# Nanobody design against a Prevotella YbjN domain-containing protein

Target, a YbjN domain-containing protein from Prevotella: MTNVDLMKEFLSSQGFKYEQDEDNDIFFKYQMRNFIFMGSDNDETFLRLVMPGVFDVTEDNRAGVLEATNAVSVSMKVVKATIVNDNVWLSAELLIDSTPVFDDIIPRVLDILLAAQQEFYKQIN

Starting nanobody (residues numbered sequentially): QVQLVETGGGLVQTGGSLRLSCKASGRTSSLKAMGWFRQAPGKERDFVAKISVSDGTTTYADSVKGRFTISRDNASNMVYLLMNNLKPEDTAVYYCAAGDLSRSGLRRPLLYGYWGQGTQVTVSS

Computed backbone of the complex, before any changes:
Amino acid sequence: MTNVDLMKEFLSSQGFKYEQDEDNDIFFKYQMRNFIFMGSDNDETFLRLVMPGVFDVTEDNRAGVLEATNAVSVSMKVVKATIVNDNVWLSAELLIDSTPVFDDIIPRVLDILLAAQQEFYKQIN
Amino acid sequence: QVQLVETGGGLVQTGGSLRLSCKASGRTSSLKAMGWFRQAPGKERDFVAKISVSDGTTTYADSVKGRFTISRDNASNMVYLLMNNLKPEDTAVYYCAAGDLSRSGLRRPLLYGYWGQGTQVTVSS
Repeated sequence: MTNVDLMKEFLSSQGFKYEQDEDNDIFFKYQMRNFIFMGSDNDETFLRLVMPGVFDVTEDNRAGVLEATNAVSVSMKVVKATIVNDNVWLSAELLIDSTPVFDDIIPRVLDILLAAQQEFYKQIN
Repeated sequence: QVQLVETGGGLVQTGGSLRLSCKASGRTSSLKAMGWFRQAPGKERDFVAKISVSDGTTTYADSVKGRFTISRDNASNMVYLLMNNLKPEDTAVYYCAAGDLSRSGLRRPLLYGYWGQGTQVTVSS
């Protein structure tokens, strides 16, 4: 089974609605937030889960945003906080080198990303 | 900020051709991909084509392969969509899109950060 197949199996088993696009990215919501499982990476040695567009970046706030994304990246394991498309994106990127247990990994990664969003909001305020 | 402006839409008969143009301006140095989407009445925005800024690699929706050609002029930040052998089902508002991601799987609108206002293409039977 591919990581995309495992992710769909996990989401179905938890009762989550999801959409898969033509590039095998899986879009779903968790606790009212948008997430993307990046199947389009086409790399079975990696798991990548993303919260896109959590905060708008402007010319006026960019310096503060950079400080906040850096603070999140320094203090949180697994998470990258970056500016993409003039927005803050939070991503978790895991190298996997054995049969992954999605029932264990995915809930932990989702909670880490949600905590990272909260930490980002603390830093920007 | 990046601004995108489309031109070249219009009314054309089945079997005809049109060339759409998109000019990118502003903070364009961060752009990694540019592309085209289209939206027919009552439908979601659908992927048409994209081109990688770094190496010129192109990707097309299956429905337009062999009929549409995306190209880019590096010097002017212009992206073009040459549409040949147009069919009534190609009728839509066409949107230029751009973003900071460098990936093979950039087919979903959510993955792009910058959008033009759209230009209408109508193919009469």

All structures and binding changes here come from a computational model, not from experiment.

## Around target V84, N85 and F27

The first mutant carries L101->M in the binder's CDR3, where leucine packs against target V84 and W89. Predicted binding is essentially unchanged, and the starting design remains the running best. Methionine reaches the same residues, so this patch seems to accept either flexible hydrophobic side chain.

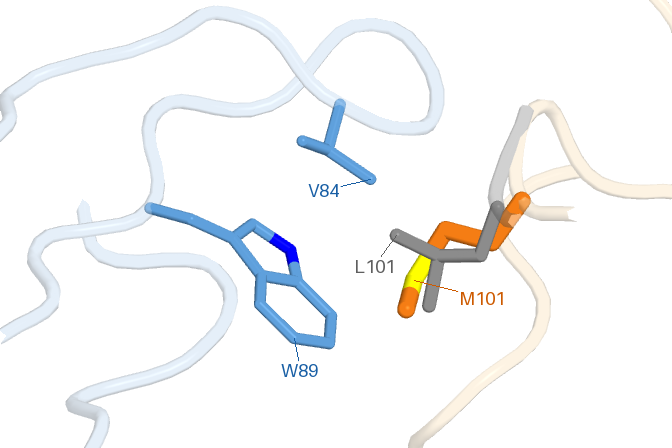
L101->M beside target V84 and W89, with the old side chain in gray, the new one in orange and target residues in blue. Throughout, dashed lines are the polar contacts of just the one model drawn; the text goes by what most predictions agree on, which may be fewer bonds.

Binder G99 only grazes target N85, and the next swap is G99->S. Predicted binding is improved, making this the running best. Serine hydrogen-bonds to N85, which probably outweighs the loss of a salt bridge between binder R27 and target D86.

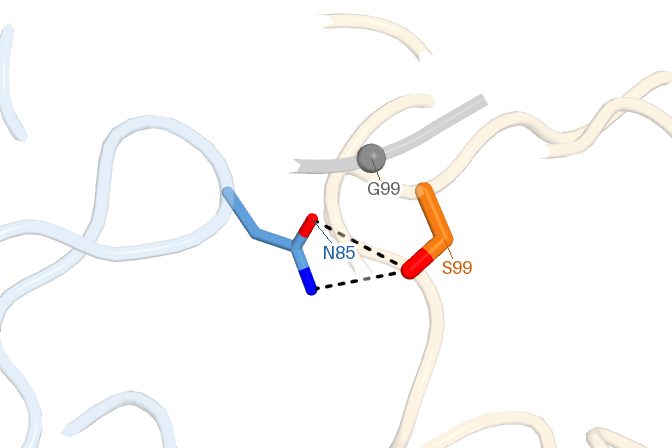
G99->S beside target N85.

R108->V and L111->I come together. Both old residues lie against target F27; R108 also forms a salt bridge with target E19, and the L111 backbone bonds to target N85. The pair reduces predicted binding. Isoleucine keeps its contacts and adds target I36, while valine reaches only F27. Losing E19 is a plausible cause, though neither swap is tested alone.

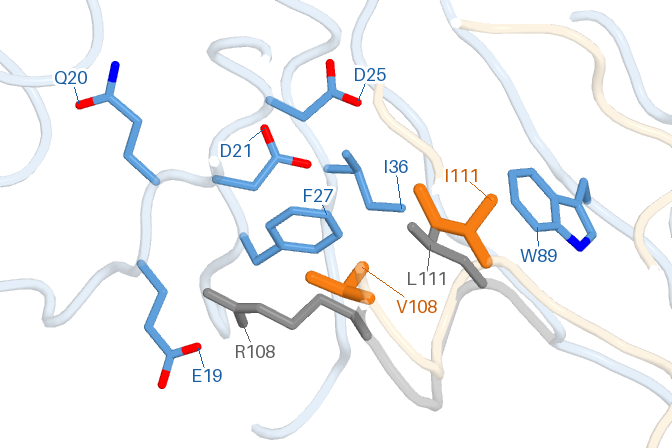
R108->V and L111->I with target E19, D21, F27, I36 and W89.

S99->Y replaces the serine that hydrogen-bonds to target N85. Predicted binding is sharply reduced, and the model cannot place the binder with confidence. A space that suits serine may be too tight for an aromatic ring.

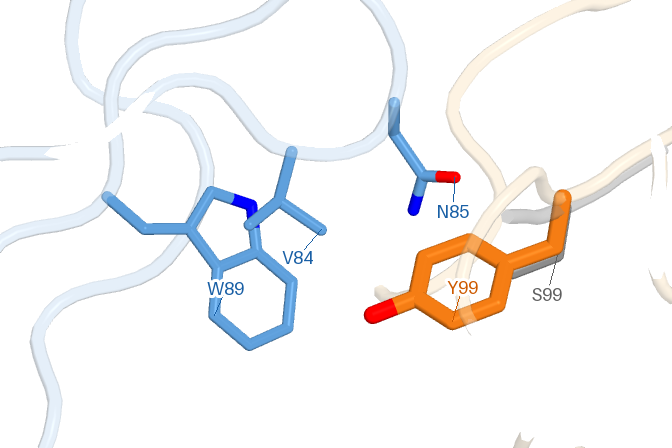
S99->Y laid onto the earlier design's pose, near target V84, N85 and W89.

D100->L changes a residue that rests on target N85 and hydrogen-bonds to it through both backbone and side chain. This mutant shows reduced predicted binding. Leucine keeps the packing and the backbone bond, but its side chain has no polar group to offer N85, which likely matters.

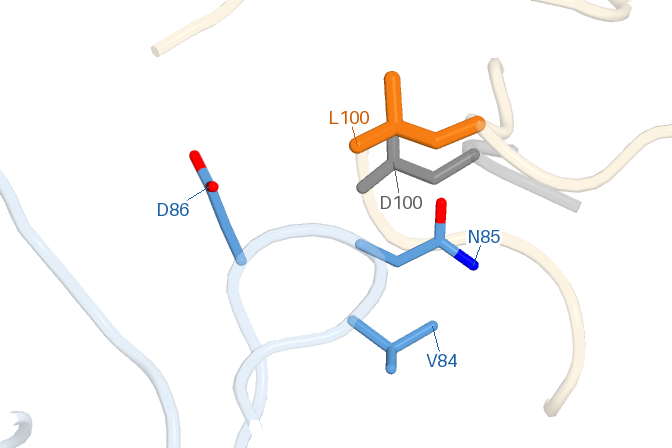
D100->L with target V84, N85 and D86.

The next mutant combines R108->D, at the arginine contacting target E19 and F27, with G113->Y, at a glycine that just brushes target N85. Predicted binding is greatly reduced, with no reliable pose. Aspartate could repel E19 and tyrosine could crowd the N85 loop, but their effects cannot be separated.

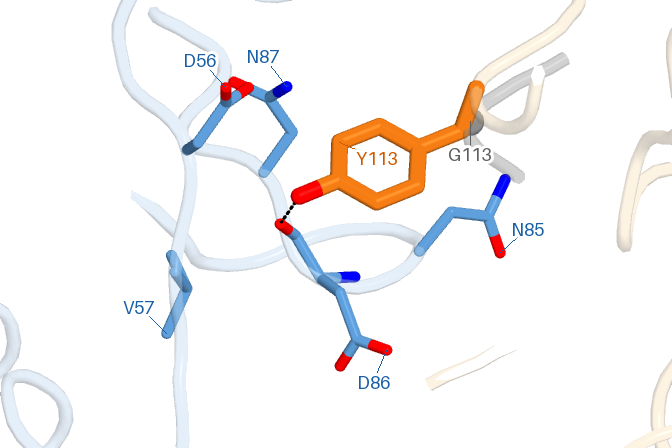
G113->Y near target D56, V57, N85, D86 and N87.

G113->D alters that same glycine beside target N85, this time alone. Again predicted binding is greatly reduced, and the docking is uncertain. There may be little room for a side chain here, and an acid would also sit near target D86.

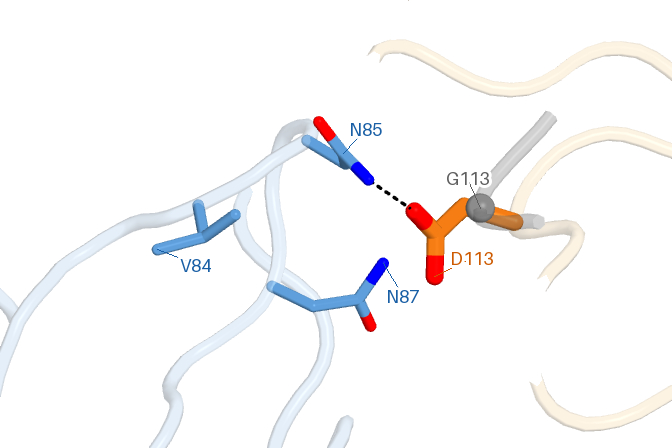
G113->D near target V84, N85 and N87.

S99->E and R108->K replace, respectively, the hydrogen-bond partner of target N85 and the salt-bridge partner of target E19. Together they leave predicted binding much reduced and give no trustworthy complex. Lysine preserves the charge, so the larger, acidic residue at 99 is the likelier culprit, though that is unproven.

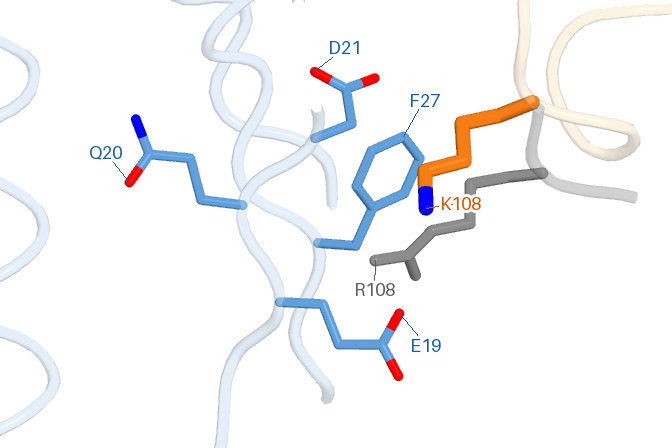
R108->K near target E19, Q20, D21 and F27.

## The loop at target D23 and the V84–N87 stretch

Binder S104 hydrogen-bonds to target D23. With S104->Q, predicted binding is improved, and glutamine is carried forward alongside S99. Position 104 now bonds to D23 through its backbone, and binder R27 regains its salt bridge with target D86. The benefit may come from how the loop settles, since the glutamine side chain shows no contact of its own.

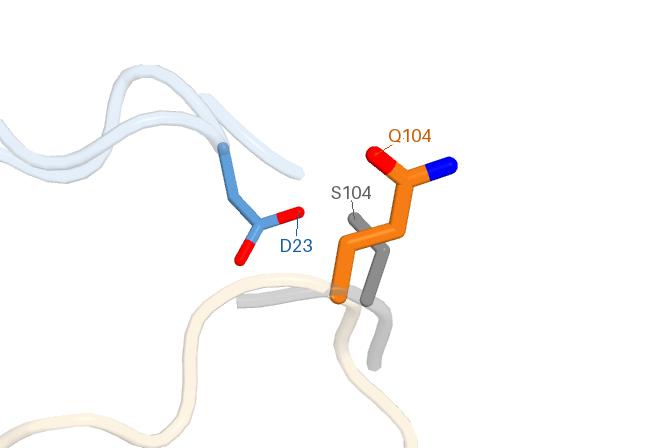
S104->Q beside target D23.

L101->V shortens the side chain lying on target V84 and W89. Predicted binding is reduced relative to the running best. Valine still touches W89 but loses V84, suggesting that this position needs the reach of leucine or methionine.

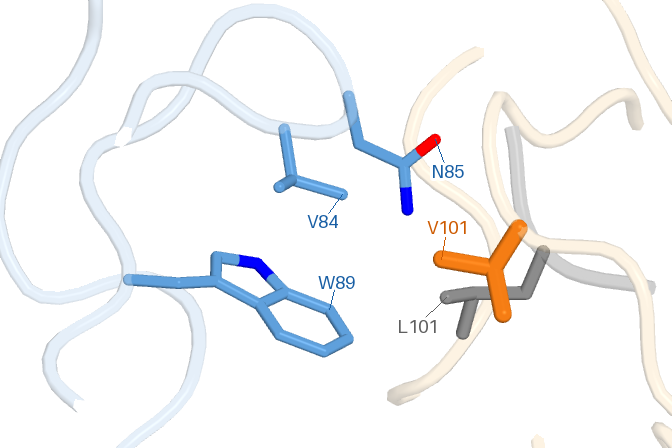
L101->V with target V84, N85 and W89.

L101->F enlarges that same residue and is paired with Y114->W, where tyrosine lies against target N85 and D86 and bonds to the D86 backbone. The result is reduced predicted binding. Phenylalanine adds target M38, and tryptophan keeps the packing while bonding to D86 differently. Binder Q104 loses its bond to target D23, so the extra bulk may shift the loop, though neither swap can be singled out.

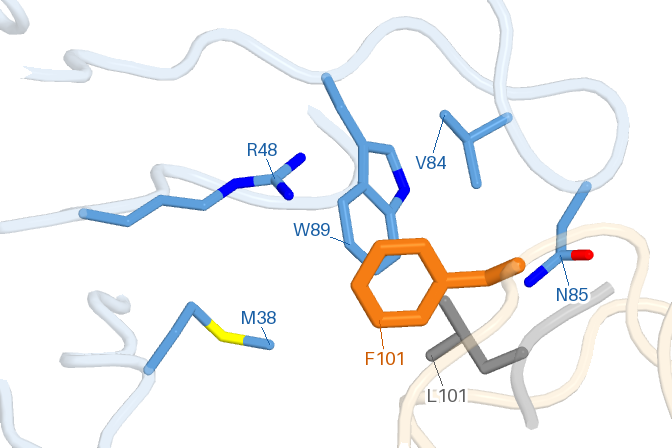
L101->F with target M38, R48, V84, N85 and W89.

D100->P and G113->E both border target N85, which the aspartate hydrogen-bonds to and the glycine scarcely meets. Predicted binding is heavily reduced. Proline, lacking a backbone NH and a polar side chain, makes neither of the aspartate's bonds, and binder S99 and L111 lose theirs to N85 too. Glutamate packs against target D86 and N87 and bonds to the D86 backbone, but brings like charges together. The collapse of the N85 network probably explains much of the loss, whichever swap triggers it.

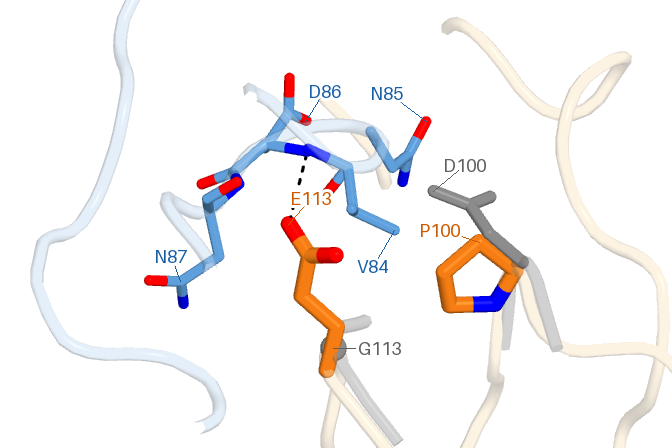
D100->P and G113->E with target V84, N85, D86 and N87.

## The E19–F27 stretch and N85

R107->Y replaces an arginine that lies against target E22 and forms a salt bridge with it. This swap reduces predicted binding. Tyrosine still packs on E22 and hydrogen-bonds to it, but a neutral group seems a poorer match for this acidic loop. The salt bridge from binder R27 to target D86 also disappears.

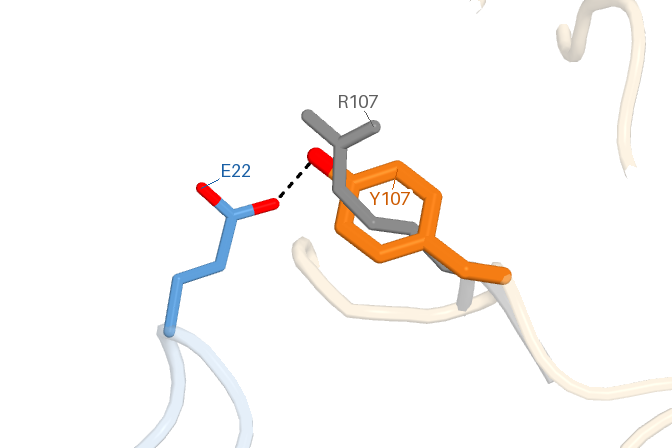
R107->Y beside target E22.

R103->N comes with L110->V. The arginine forms a salt bridge with target D25, and the leucine nestles against target F27, N34 and P52. Predicted binding is reduced for the pair. Both shorter residues make only glancing contact, and binder Q104 and G105 lose their backbone bonds to target D23. Lost charge pairing, lost packing or both could be responsible.

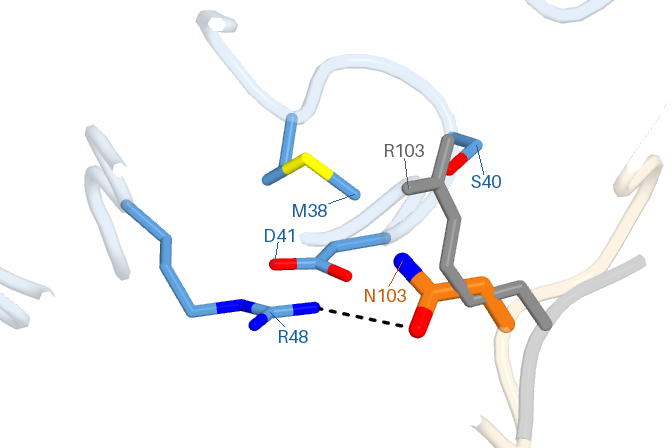
R103->N with the old binder laid onto the new pose, near target M38, S40, D41 and R48.

D100->T revisits the aspartate that is hydrogen-bonded to target N85. Predicted binding is about the same, so the running best keeps D100. Threonine retains the backbone bond and makes a side-chain bond of its own to N85. Taken with the leucine mutant, this suggests that hydrogen bonding matters more here than negative charge.

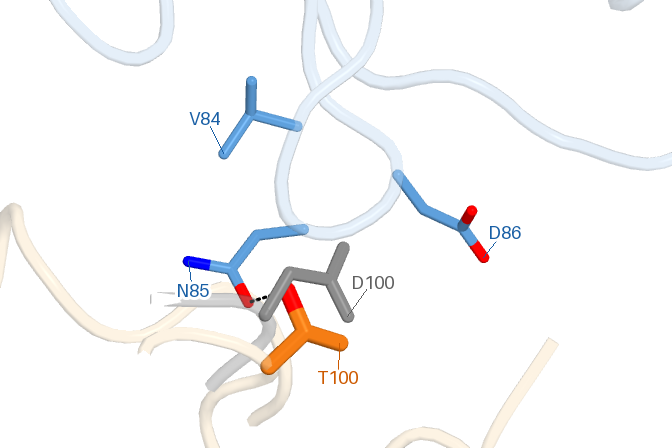
D100->T with target V84, N85 and D86.

Q104->K is combined with R108->F. The Q104 backbone bonds to target D23, while R108 pairs with target E19 and leans on F27. Predicted binding is improved, and both swaps enter the running best. Phenylalanine gives up the salt bridge but packs across target E19, Q20, D21, D25 and F27. Lysine keeps the bond to D23, and binder L106 adds another. Broader packing and a positive charge near the acidic loop may both help, but neither swap is isolated.

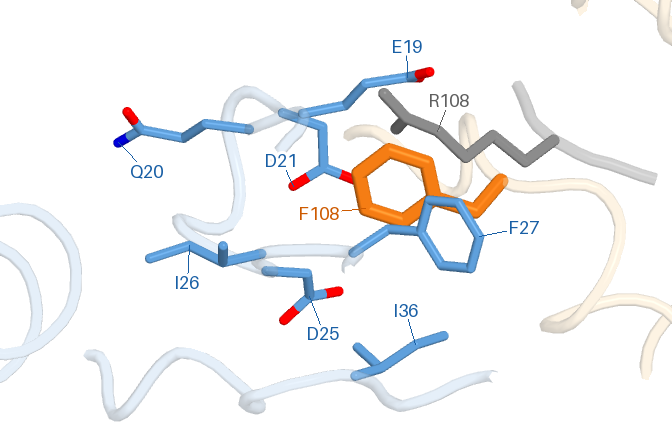
R108->F with target E19, Q20, D21, D25, I26, F27 and I36.

S99->G returns the serine bonded to target N85 to its starting identity. Predicted binding is reduced, and serine stays. Glycine hardly reaches N85, and binder L106 loses its bond to target D23. The serine's hydrogen bond appears to help in this background as well.

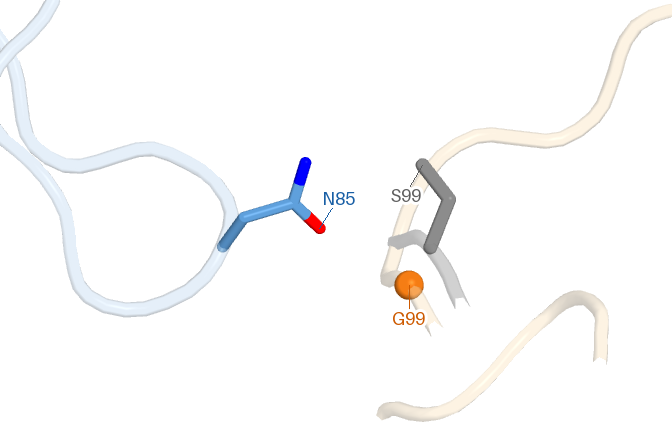
S99->G beside target N85.

## What the target wants from a binder

The best design overall carries G99->S, S104->K and R108->F: QVQLVETGGGLVQTGGSLRLSCKASGRTSSLKAMGWFRQAPGKERDFVAKISVSDGTTTYADSVKGRFTISRDNASNMVYLLMNNLKPEDTAVYYCAASDLSRKGLRFPLLYGYWGQGTQVTVSS

Its predicted binding is much improved over the start, and its interface is modelled with confidence.

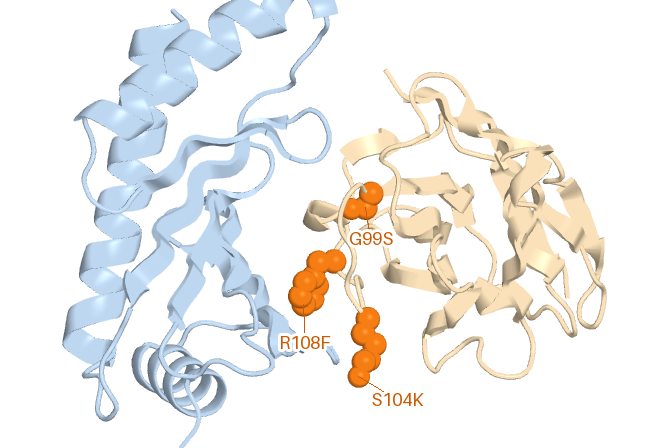
The whole final complex, with the target in pale blue, the binder in pale orange and side chains that differ from the start as orange spheres.

CDR3 carries most of the interface. Around target N85, the predictions favor small hydrogen-bonding residues: serine at binder 99 and aspartate or threonine at 100, supported by the L111 backbone and packing from Y114. They disfavor tyrosine at 99 and leucine at 100, and every mutant that replaces G113 fares far worse.

On the hydrophobic surfaces, the predictions favor leucine or methionine at binder 101, long enough to span target V84 and W89. Binder L110 covers target F27, N34 and P52, and L111 covers I36 and W89. Valine is disfavored at 101, and also at 108 and 110, though there it appears only in double mutants.

Along the acidic stretch from target E19 to D25, the predictions favor keeping binder R107 opposite E22. The best design also pairs R103 with D23 and D25, and holds D23 with the backbone of residues 104 to 106. Phenylalanine at 108, laid across target E19 and F27, is favored together with lysine at 104. Adding acidic residues near this stretch or target D86 looks unpromising, as does any swap that disrupts the hydrogen bonds to N85.